Mutating a minibinder against a GntR family regulator

The starting design was a 90-residue minibinder whose first and third helices lay against a GntR family transcriptional regulator from Lactobacillaceae.

Target sequence: MEFKDNIPIYLQIEDLIRNNIVNNEYHLGDKIPSVRELSLELSVNINTVQKAISNLVDDGIVITKRGQGNFVTEDVSVIDKLRDDQIHEIVEEMYYALSALNLDNDQIISKVKTYIEKKGELKNGKRNRNKGFIIQ

Starting binder: MSNEEFLRELFSLLDEVNIRVNRVRAQFAALRARGGLSPEAEEKKRELKEELKAMLQRIIERMENHPGNKEDERRLMRRIARLLDLLEEI

In silico complex, binder last:
């Protein structure tokens, strides 16, 4: 894994773990690699990894079990919020990027709708059972 | 001012920076596509990036002077970090 130079490494490690949880690479209650294992795998100073893990513990995303290691929380509501927060960040970035191209809100909605309709047709072929999912 | 009102104000300021960062990004991407930036355009880019970084720093300082919910502080810091990343790419 390569880290971006302009973002603190500990934030990038936090995002890596959050993304693995949201994309189901880690499941509820799964054991996360130890701080030492992550330091070796990512080639990152152990104190930087510890900071990232400590922040995730403070957020309730990771649970430390003394003598056993670090685990993904078993609290579904925490994971649901994590997913919702990530979705919000994606939509926000899209909104501001499109607004910078002088699209108003109706134009943004129209462009997104058209794109999704095309992707749905390609992905599902002739199956359009969820055609109301996007409009509603 | 309540903590909720204070955080709403900080996120509103951050929205303003987000708008400006994306506008500058689009502007200079268009200029770069036309064959690069003149020395004057490069200097203007630098000035705008520094101005936007200064706005982000003021938001950080206001947050630090009003201690509150740590989760909200980390949310704000993650958004600031993403904007700093966008600025670097410009």
């Amino acid at each position: 894994m390569e880290f971006k130079d302009n973002i603190p490494i500990y934030l990038q490690i936090e995002d890596l773990i959050r993304n693995n949880i949201v994309n189901n690479e880690y499941h509820l209650g799964d054991k996360i690699p130890s701080v030492r294992e992550l330091s070796l795998e990512l080639s990152v100073n152990i104190n930087t990894v510890q900071k990232a893990i400590s922040n995730l513990v403070d957020d309730g995303i990771v649970i430390t079990k003394r003598g056993q290691g670090n685990f993904v929380t078993e609290d579904v509501s925490v994971i649901d919020k994590l997913r919702d927060d990530q979705i919000h960040e994606i939509v926000e970035e899209m909104y501001y990027a499109l607004s910078a191209l002088n699209l108003d809100n109706d134009q943004i909605i129209s462009k997104v709708k058209t794109y999704i309709e095309k992707k749905g047709e390609l992905k599902n072929g002739k199956r359009n059972r969820n055609k109301g999912f996007i409009i509603q | 001012m309540s903590n909720e009102e204070f955080l709403r104000e900080l996120f509103s300021l951050l929205d303003e920076v987000n708008i400006r960062v994306n506008r500058v990004r689009a502007q200079f991407a268009a200029l770069r596509a036309r064959g690069g930036l003149s020395p004057e355009a490069e200097e203007k880019k630098r000035e705008l990036k520094e101005e936007l970084k200064a706005m982000l720093q003021r938001i950080i300082e206001r947050m630090e002077n009003h201690p509150g919910n740590k989760e909200d502080e980390r949310r704000l810091m993650r958004r600031i970090a993403r904007l700093l990343d966008l600025l670097e790419e410009i």

On helix 1, the binder's Asp15, Asn18, Ile19 and Asn22 gathered around target Tyr96. On helix 3, Arg74, Arg78, Arg79 and Arg82 formed salt bridges with target Asp59, Glu89, Glu92 and Glu93, respectively, while binder Asp85 paired with target Lys4. All structures and binding effects here were computed, not measured. Each round mutated the best design so far, called the template.

Round 1 made I19L on helix 1, and from what the model said, it likely enhanced binding. Isoleucine had touched only target Tyr96, whereas leucine also reached Ser99, perhaps because it branches farther from the backbone. Binder Arg78 also gained a salt bridge to target Asp15. This became the template.

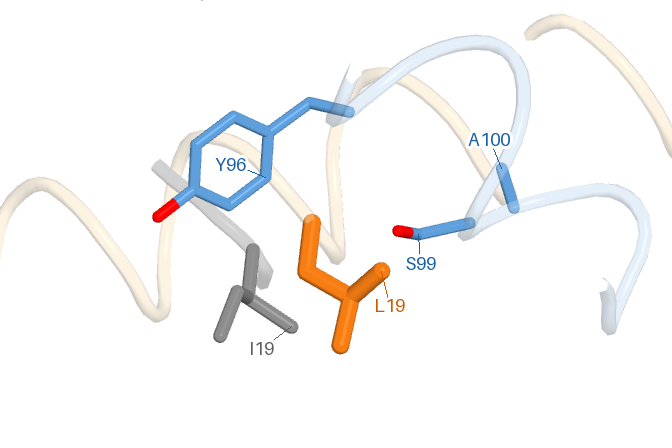
I19L beside target Tyr96, Ser99 and Ala100, with the old side chain gray, the new one orange and target residues blue. In every panel, a dashed line is a polar contact in that particular model; the text goes by what most predictions agree on, which may be fewer bonds.

Round 2 combined L19I, R23L and R25Q, and the variant was predicted to associate less readily than the template. The original residues had met target Tyr96, Ser99, Ala100 and, marginally, Ala97. The variant could not be placed reliably, leaving no new contacts to explain the loss, and it was dropped.

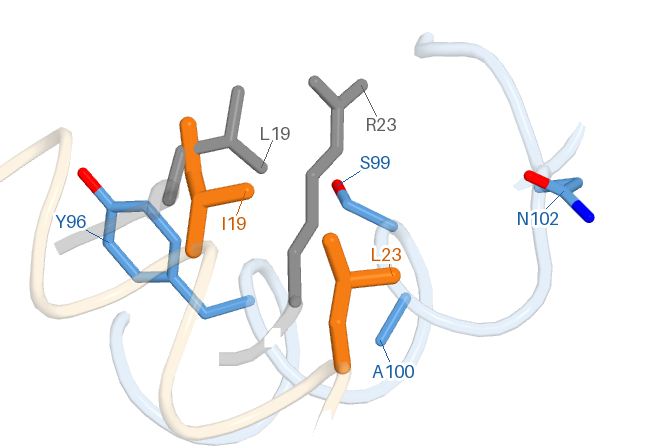
L19I and R23L near target Tyr96, Ser99, Ala100 and Asn102.

Round 3 tried M77Y on helix 3, and computed affinity improved. Methionine had rested on target Pro8 and Leu11, and tyrosine added Ile7, suggesting that a broad ring covered this hydrophobic patch better. Binder Gln57 and Lys70 gained hydrogen bonds to target Asn6 and Asn55, respectively. M77Y was kept.

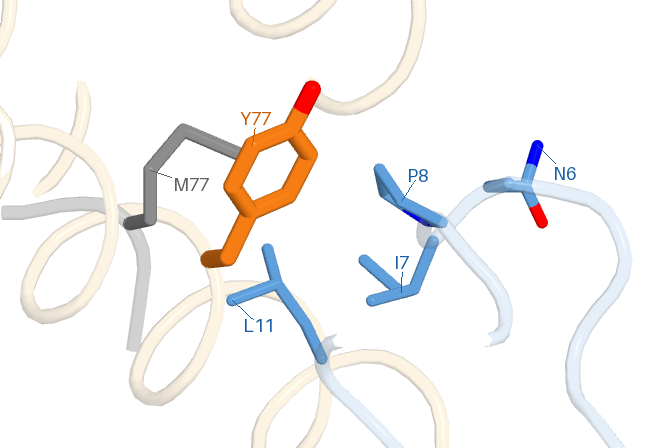
M77Y with target Asn6, Ile7, Pro8 and Leu11.

Round 4 made Y77V, which according to the model likely diminished binding. Valine held target Leu11 but lost Ile7 and Pro8, presumably being too short to span the patch. The hydrogen bonds that had arrived with tyrosine disappeared too. Tyr77 stayed.

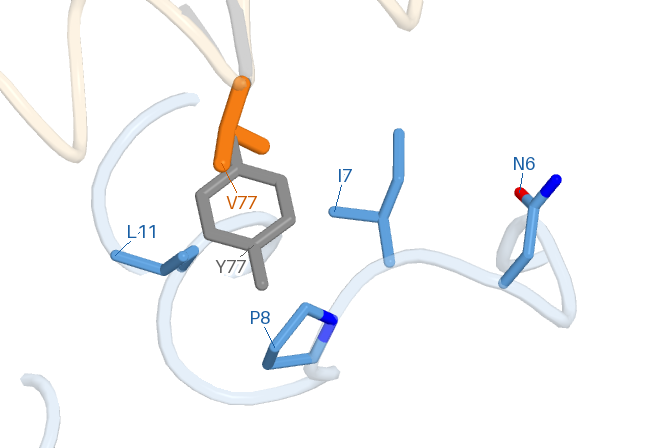
Y77V with target Asn6, Ile7, Pro8 and Leu11.

Round 5's variant, R75H, was expected to associate about as readily as the template. Although this position lay on helix 3, neither arginine nor histidine made lasting contact with the target, so its charge seemed dispensable. The template was unchanged.

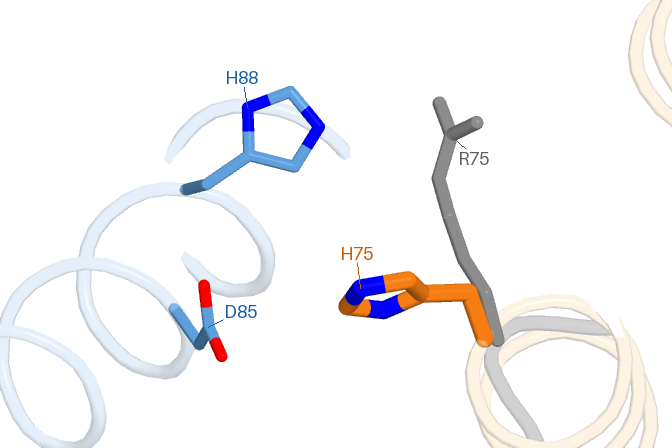
R75H near target Asp85 and His88.

Round 6 introduced E42Q on helix 2, and predicted affinity held about level. Neither the acid nor its neutral amide engaged the target, which probably explained the indifference. The mutation was not adopted.

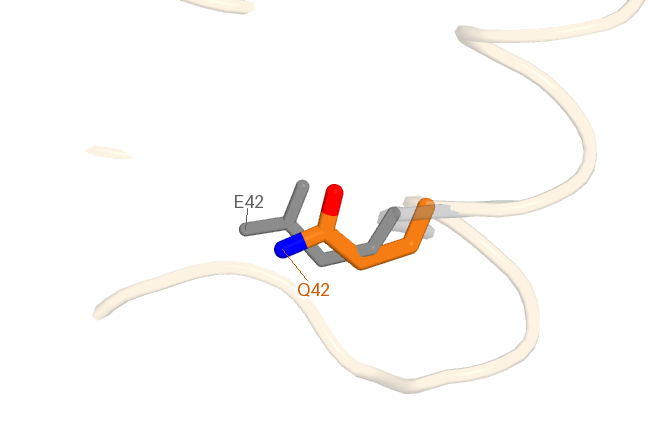
E42Q, with no target residue near enough to draw.

Round 7 tried D15F on helix 1, and the model indicated that it likely weakened binding. Phenylalanine lay against target Tyr95 and Tyr96 and removed a negative charge near Glu92, but gave up aspartate's hydrogen bond to Tyr96. Binder Asn22 also lost touch with that ring. The polar bond may have been worth more than added hydrophobic surface, and Asp15 remained.

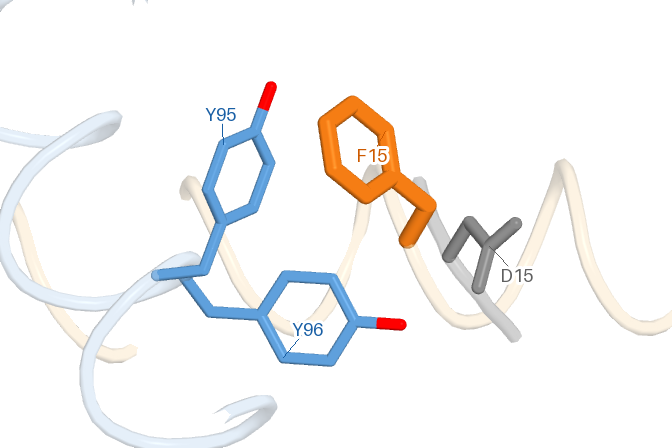
D15F beside target Tyr95 and Tyr96.

Round 8 made L19I alone, giving a variant predicted to associate less readily. Isoleucine kept target Tyr96 but lost Ser99, mirroring round 1. Since the two side chains are isomers, the preference appeared to be one of shape. Leu19 stayed.

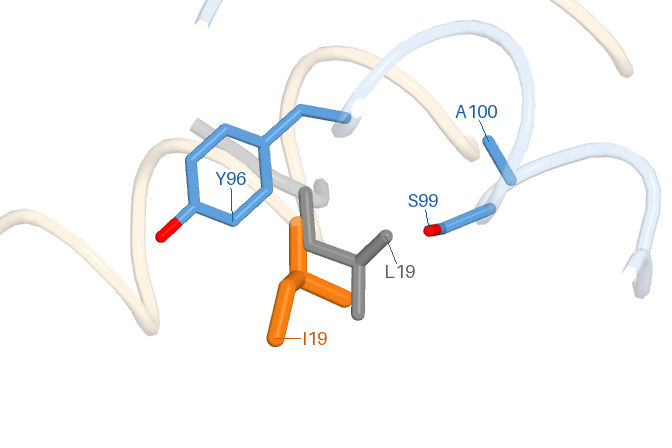
L19I beside target Tyr96, Ser99 and Ala100.

Round 9 combined L19M, E71A, L84A and D85E, and computed affinity fell sharply. Methionine kept leucine's partners, Glu85 kept the salt bridge to target Lys4, and Ala71 gave up only a glancing touch on target Lys81. Ala84, however, merely grazed target Asn6, where leucine had leaned on both Lys4 and Asn6, and binder Gln57 and Ala81 also lost hold of that loop. A loosened loop contact was a plausible cause, though no mutation was isolated. All were discarded.

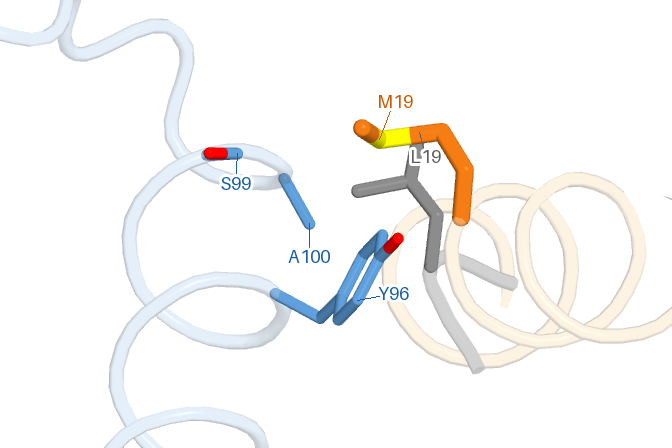
L19M beside target Tyr96, Ser99 and Ala100.

Round 10's variant carried Y77K, L84V and D85Q and was expected to associate far less readily. No reliable bound structure emerged. Putting a charge by target Ile7, Pro8 and Leu11, shortening the residue against Asn6 and neutralizing the partner of Lys4 could each have contributed. The template stood.

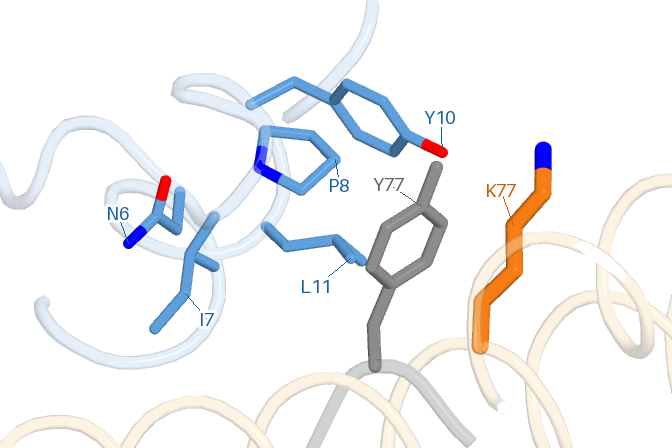
Y77K near target Ile7, Pro8, Tyr10 and Leu11.

Round 11 brought R25K, R74S and D85W, which by the model's account likely diminished binding greatly. Lys25 lost a faint touch on target Ala97, Ser74 hydrogen-bonded to target Arg18 and Asp59, and Trp85 spread over target Lys4, Ile7 and Gln12. Those gains apparently could not repay the lost Lys4 salt bridge and the contacts surrendered by binder Gln57, Lys70 and Ala81. Nothing was carried forward.

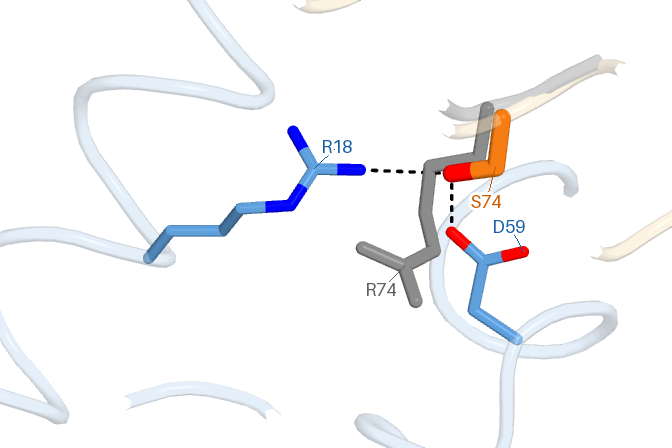
R74S near target Arg18 and Asp59, with the old binder laid onto the new pose.

Round 12 made N18H, L56A, R58A and R79Q, and modelled affinity declined. His18 still lay on target Tyr96, and positions 56 and 58 had no lasting target contact before or after. Gln79 reduced the salt bridge with target Glu92 to a hydrogen bond, while binder Arg82 lost its bridge to target Glu93. Weaker charge pairing may have been responsible, though the alanines could have affected the fold. The set was dropped.

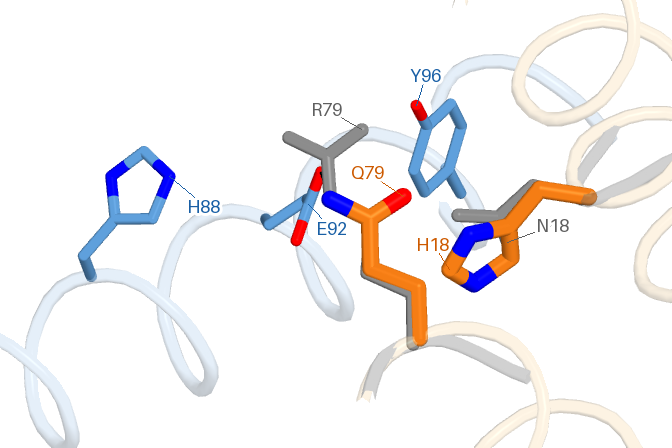
N18H and R79Q with target His88, Glu92 and Tyr96.

Round 13 tried N22W, Y77M and R79H, and the model said binding likely suffered. Trp22 added target Glu93 to asparagine's contacts, but His79 lost the salt bridge to target Glu92. Met77 still covered the hydrophobic patch, yet the hydrogen bonds from binder Gln57 and Lys70 vanished, so tyrosine's advantage may have included how it seated the whole binder. Blame could not be divided, and the template stayed.

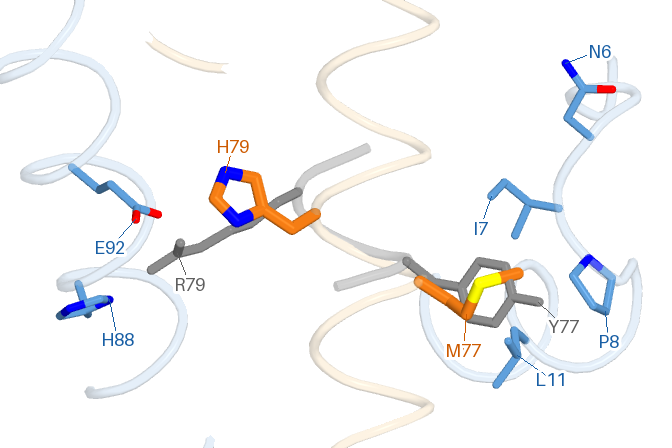
Y77M and R79H with target Ile7, Pro8, Leu11 and Glu92.

Round 14's variant, K70S on helix 3, was predicted to associate about as readily as the template. Serine gave up the hydrogen bond to target Asn55, suggesting that losing this bond had not driven the earlier setbacks. Lys70 was retained.

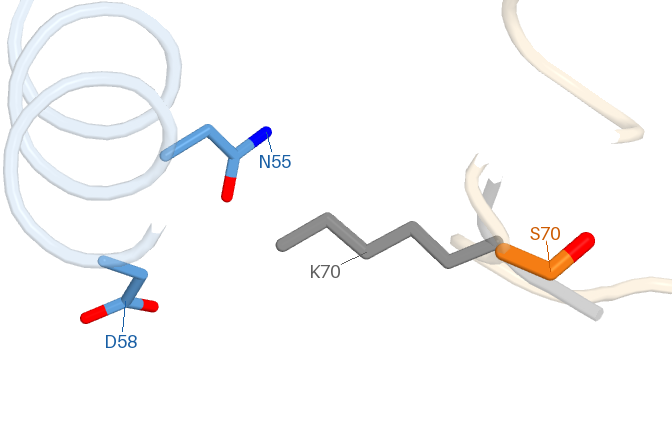
K70S near target Asn55 and Asp58.

Round 15 made R82E on helix 3, and computed affinity dropped. Arginine had formed a salt bridge with target Glu93, whereas glutamate sat close to target Glu89. Attraction had presumably turned into repulsion along this acidic helix, and Arg82 stayed.

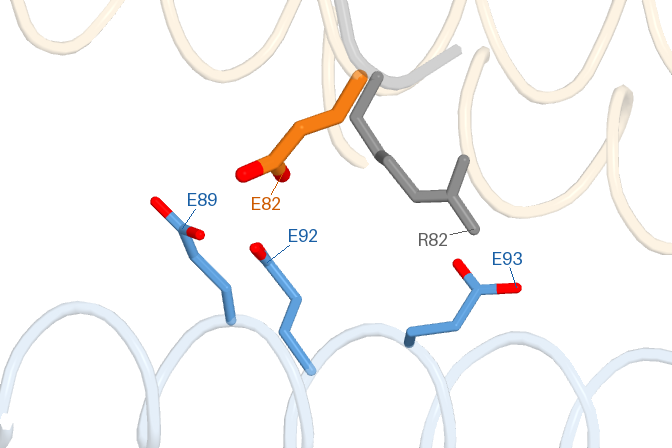
R82E facing target Glu89, Glu92 and Glu93.

Round 16 combined N18H, N22Y and R23Q, which from the model's results likely enhanced binding. His18 reached target Glu92 as well as Tyr96, Tyr22 put a ring where asparagine had met target Tyr96 and Ala97, and Gln23 stayed on target Ala100. Binder Arg82 gained a salt bridge to target Glu92. Fuller packing around the target's tyrosine may have helped, but no single mutation could be credited. All three entered the template.

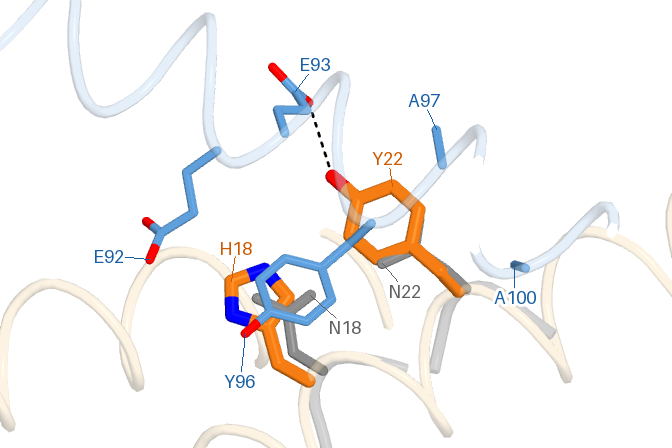
N22Y and N18H with target Glu92, Glu93, Tyr96 and Ala97.

Round 17's variant, L84E, was expected to associate about as readily as the new template. Leucine had rested on target Asn6, while glutamate hydrogen-bonded to it and lay against target Lys4, apparently an even trade. Leu84 remained.

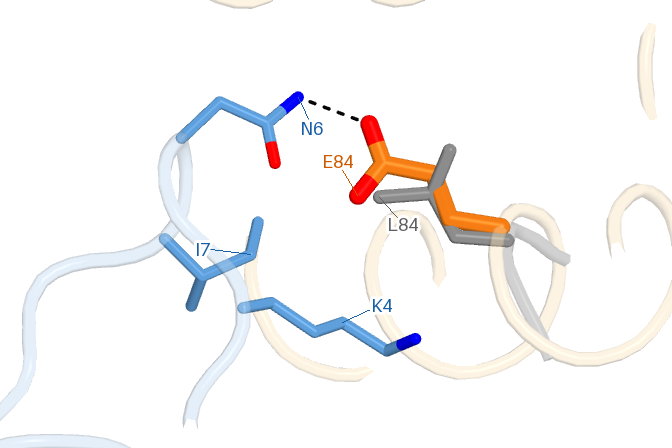
L84E beside target Lys4, Asn6 and Ile7.

Round 18 made V21A, G36E, K53R and A81G, and predicted affinity improved. The first three positions, in helix 1, a loop and helix 2, had no stable target contact either way, and Gly81 only brushed target Lys4 and Ile7, where alanine had packed. Elsewhere, binder His18 gained a hydrogen bond to target Glu93, and binder Asp15 and Lys70 settled against target Tyr96 and Asn55. A small shift in seating was possible, but the mutated residues' own contacts did not explain the gain. All four were kept.

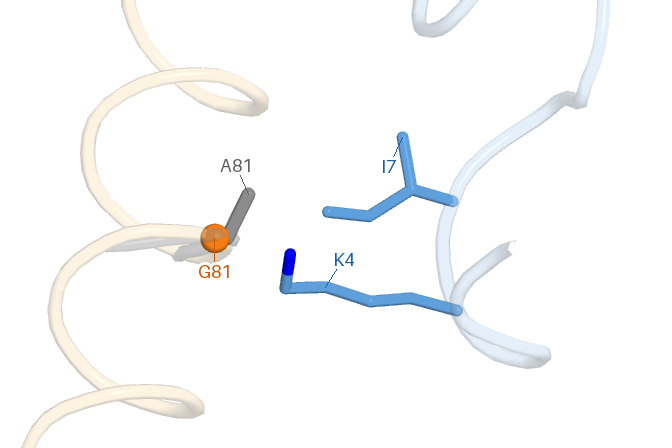
A81G beside target Lys4 and Ile7.

The best design overall came from round 18 and carried N18H, I19L, V21A, N22Y, R23Q, G36E, K53R, M77Y and A81G. Its interface was modelled with confidence, and it was predicted to bind far better than the start.

Final binder: MSNEEFLRELFSLLDEVHLRAYQVRAQFAALRARGELSPEAEEKKRELKEELRAMLQRIIERMENHPGNKEDERRLYRRIGRLLDLLEEI

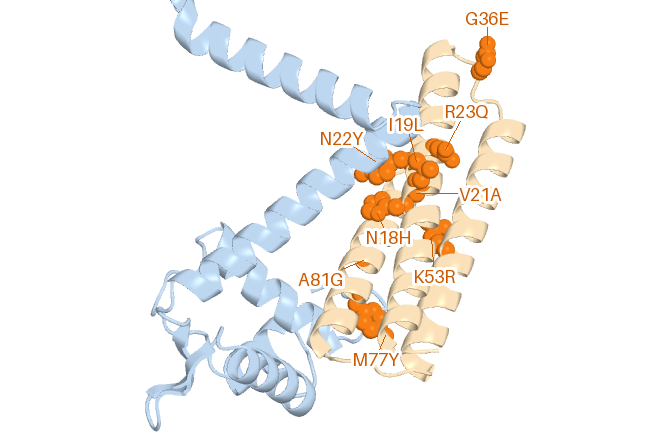
The whole final complex, with the target pale blue, the binder pale orange and side chains that differ from the start as orange spheres.

Taken together, the predictions favored a binder that held three parts of this target. Around target Tyr96, they preferred a hydrogen-bonding aspartate over phenylalanine at binder position 15 and leucine over isoleucine at 19, with His18, Tyr22 and Gln23 supported only as a group. Opposite target Glu89, Glu92 and Glu93, they favored positive charge, supplied by binder Arg78, Arg79 and Arg82, with the clearest evidence at 82. Near the target's N-terminus, they favored binder Tyr77 across target Ile7, Pro8 and Leu11, accompanied by binder Gln57 bonding to target Asn6, leucine or glutamate at 84, and binder Asp85 pairing with target Lys4.

The predictions argued against an acid at binder position 82, a short side chain at 77, and combinations that removed Arg79 or disturbed the contacts with the target's N-terminal loop. Positions 42, 70 and 75 tolerated the substitutions tried, while extra bulk did not guarantee better predicted binding, particularly where it replaced a hydrogen bond or salt bridge.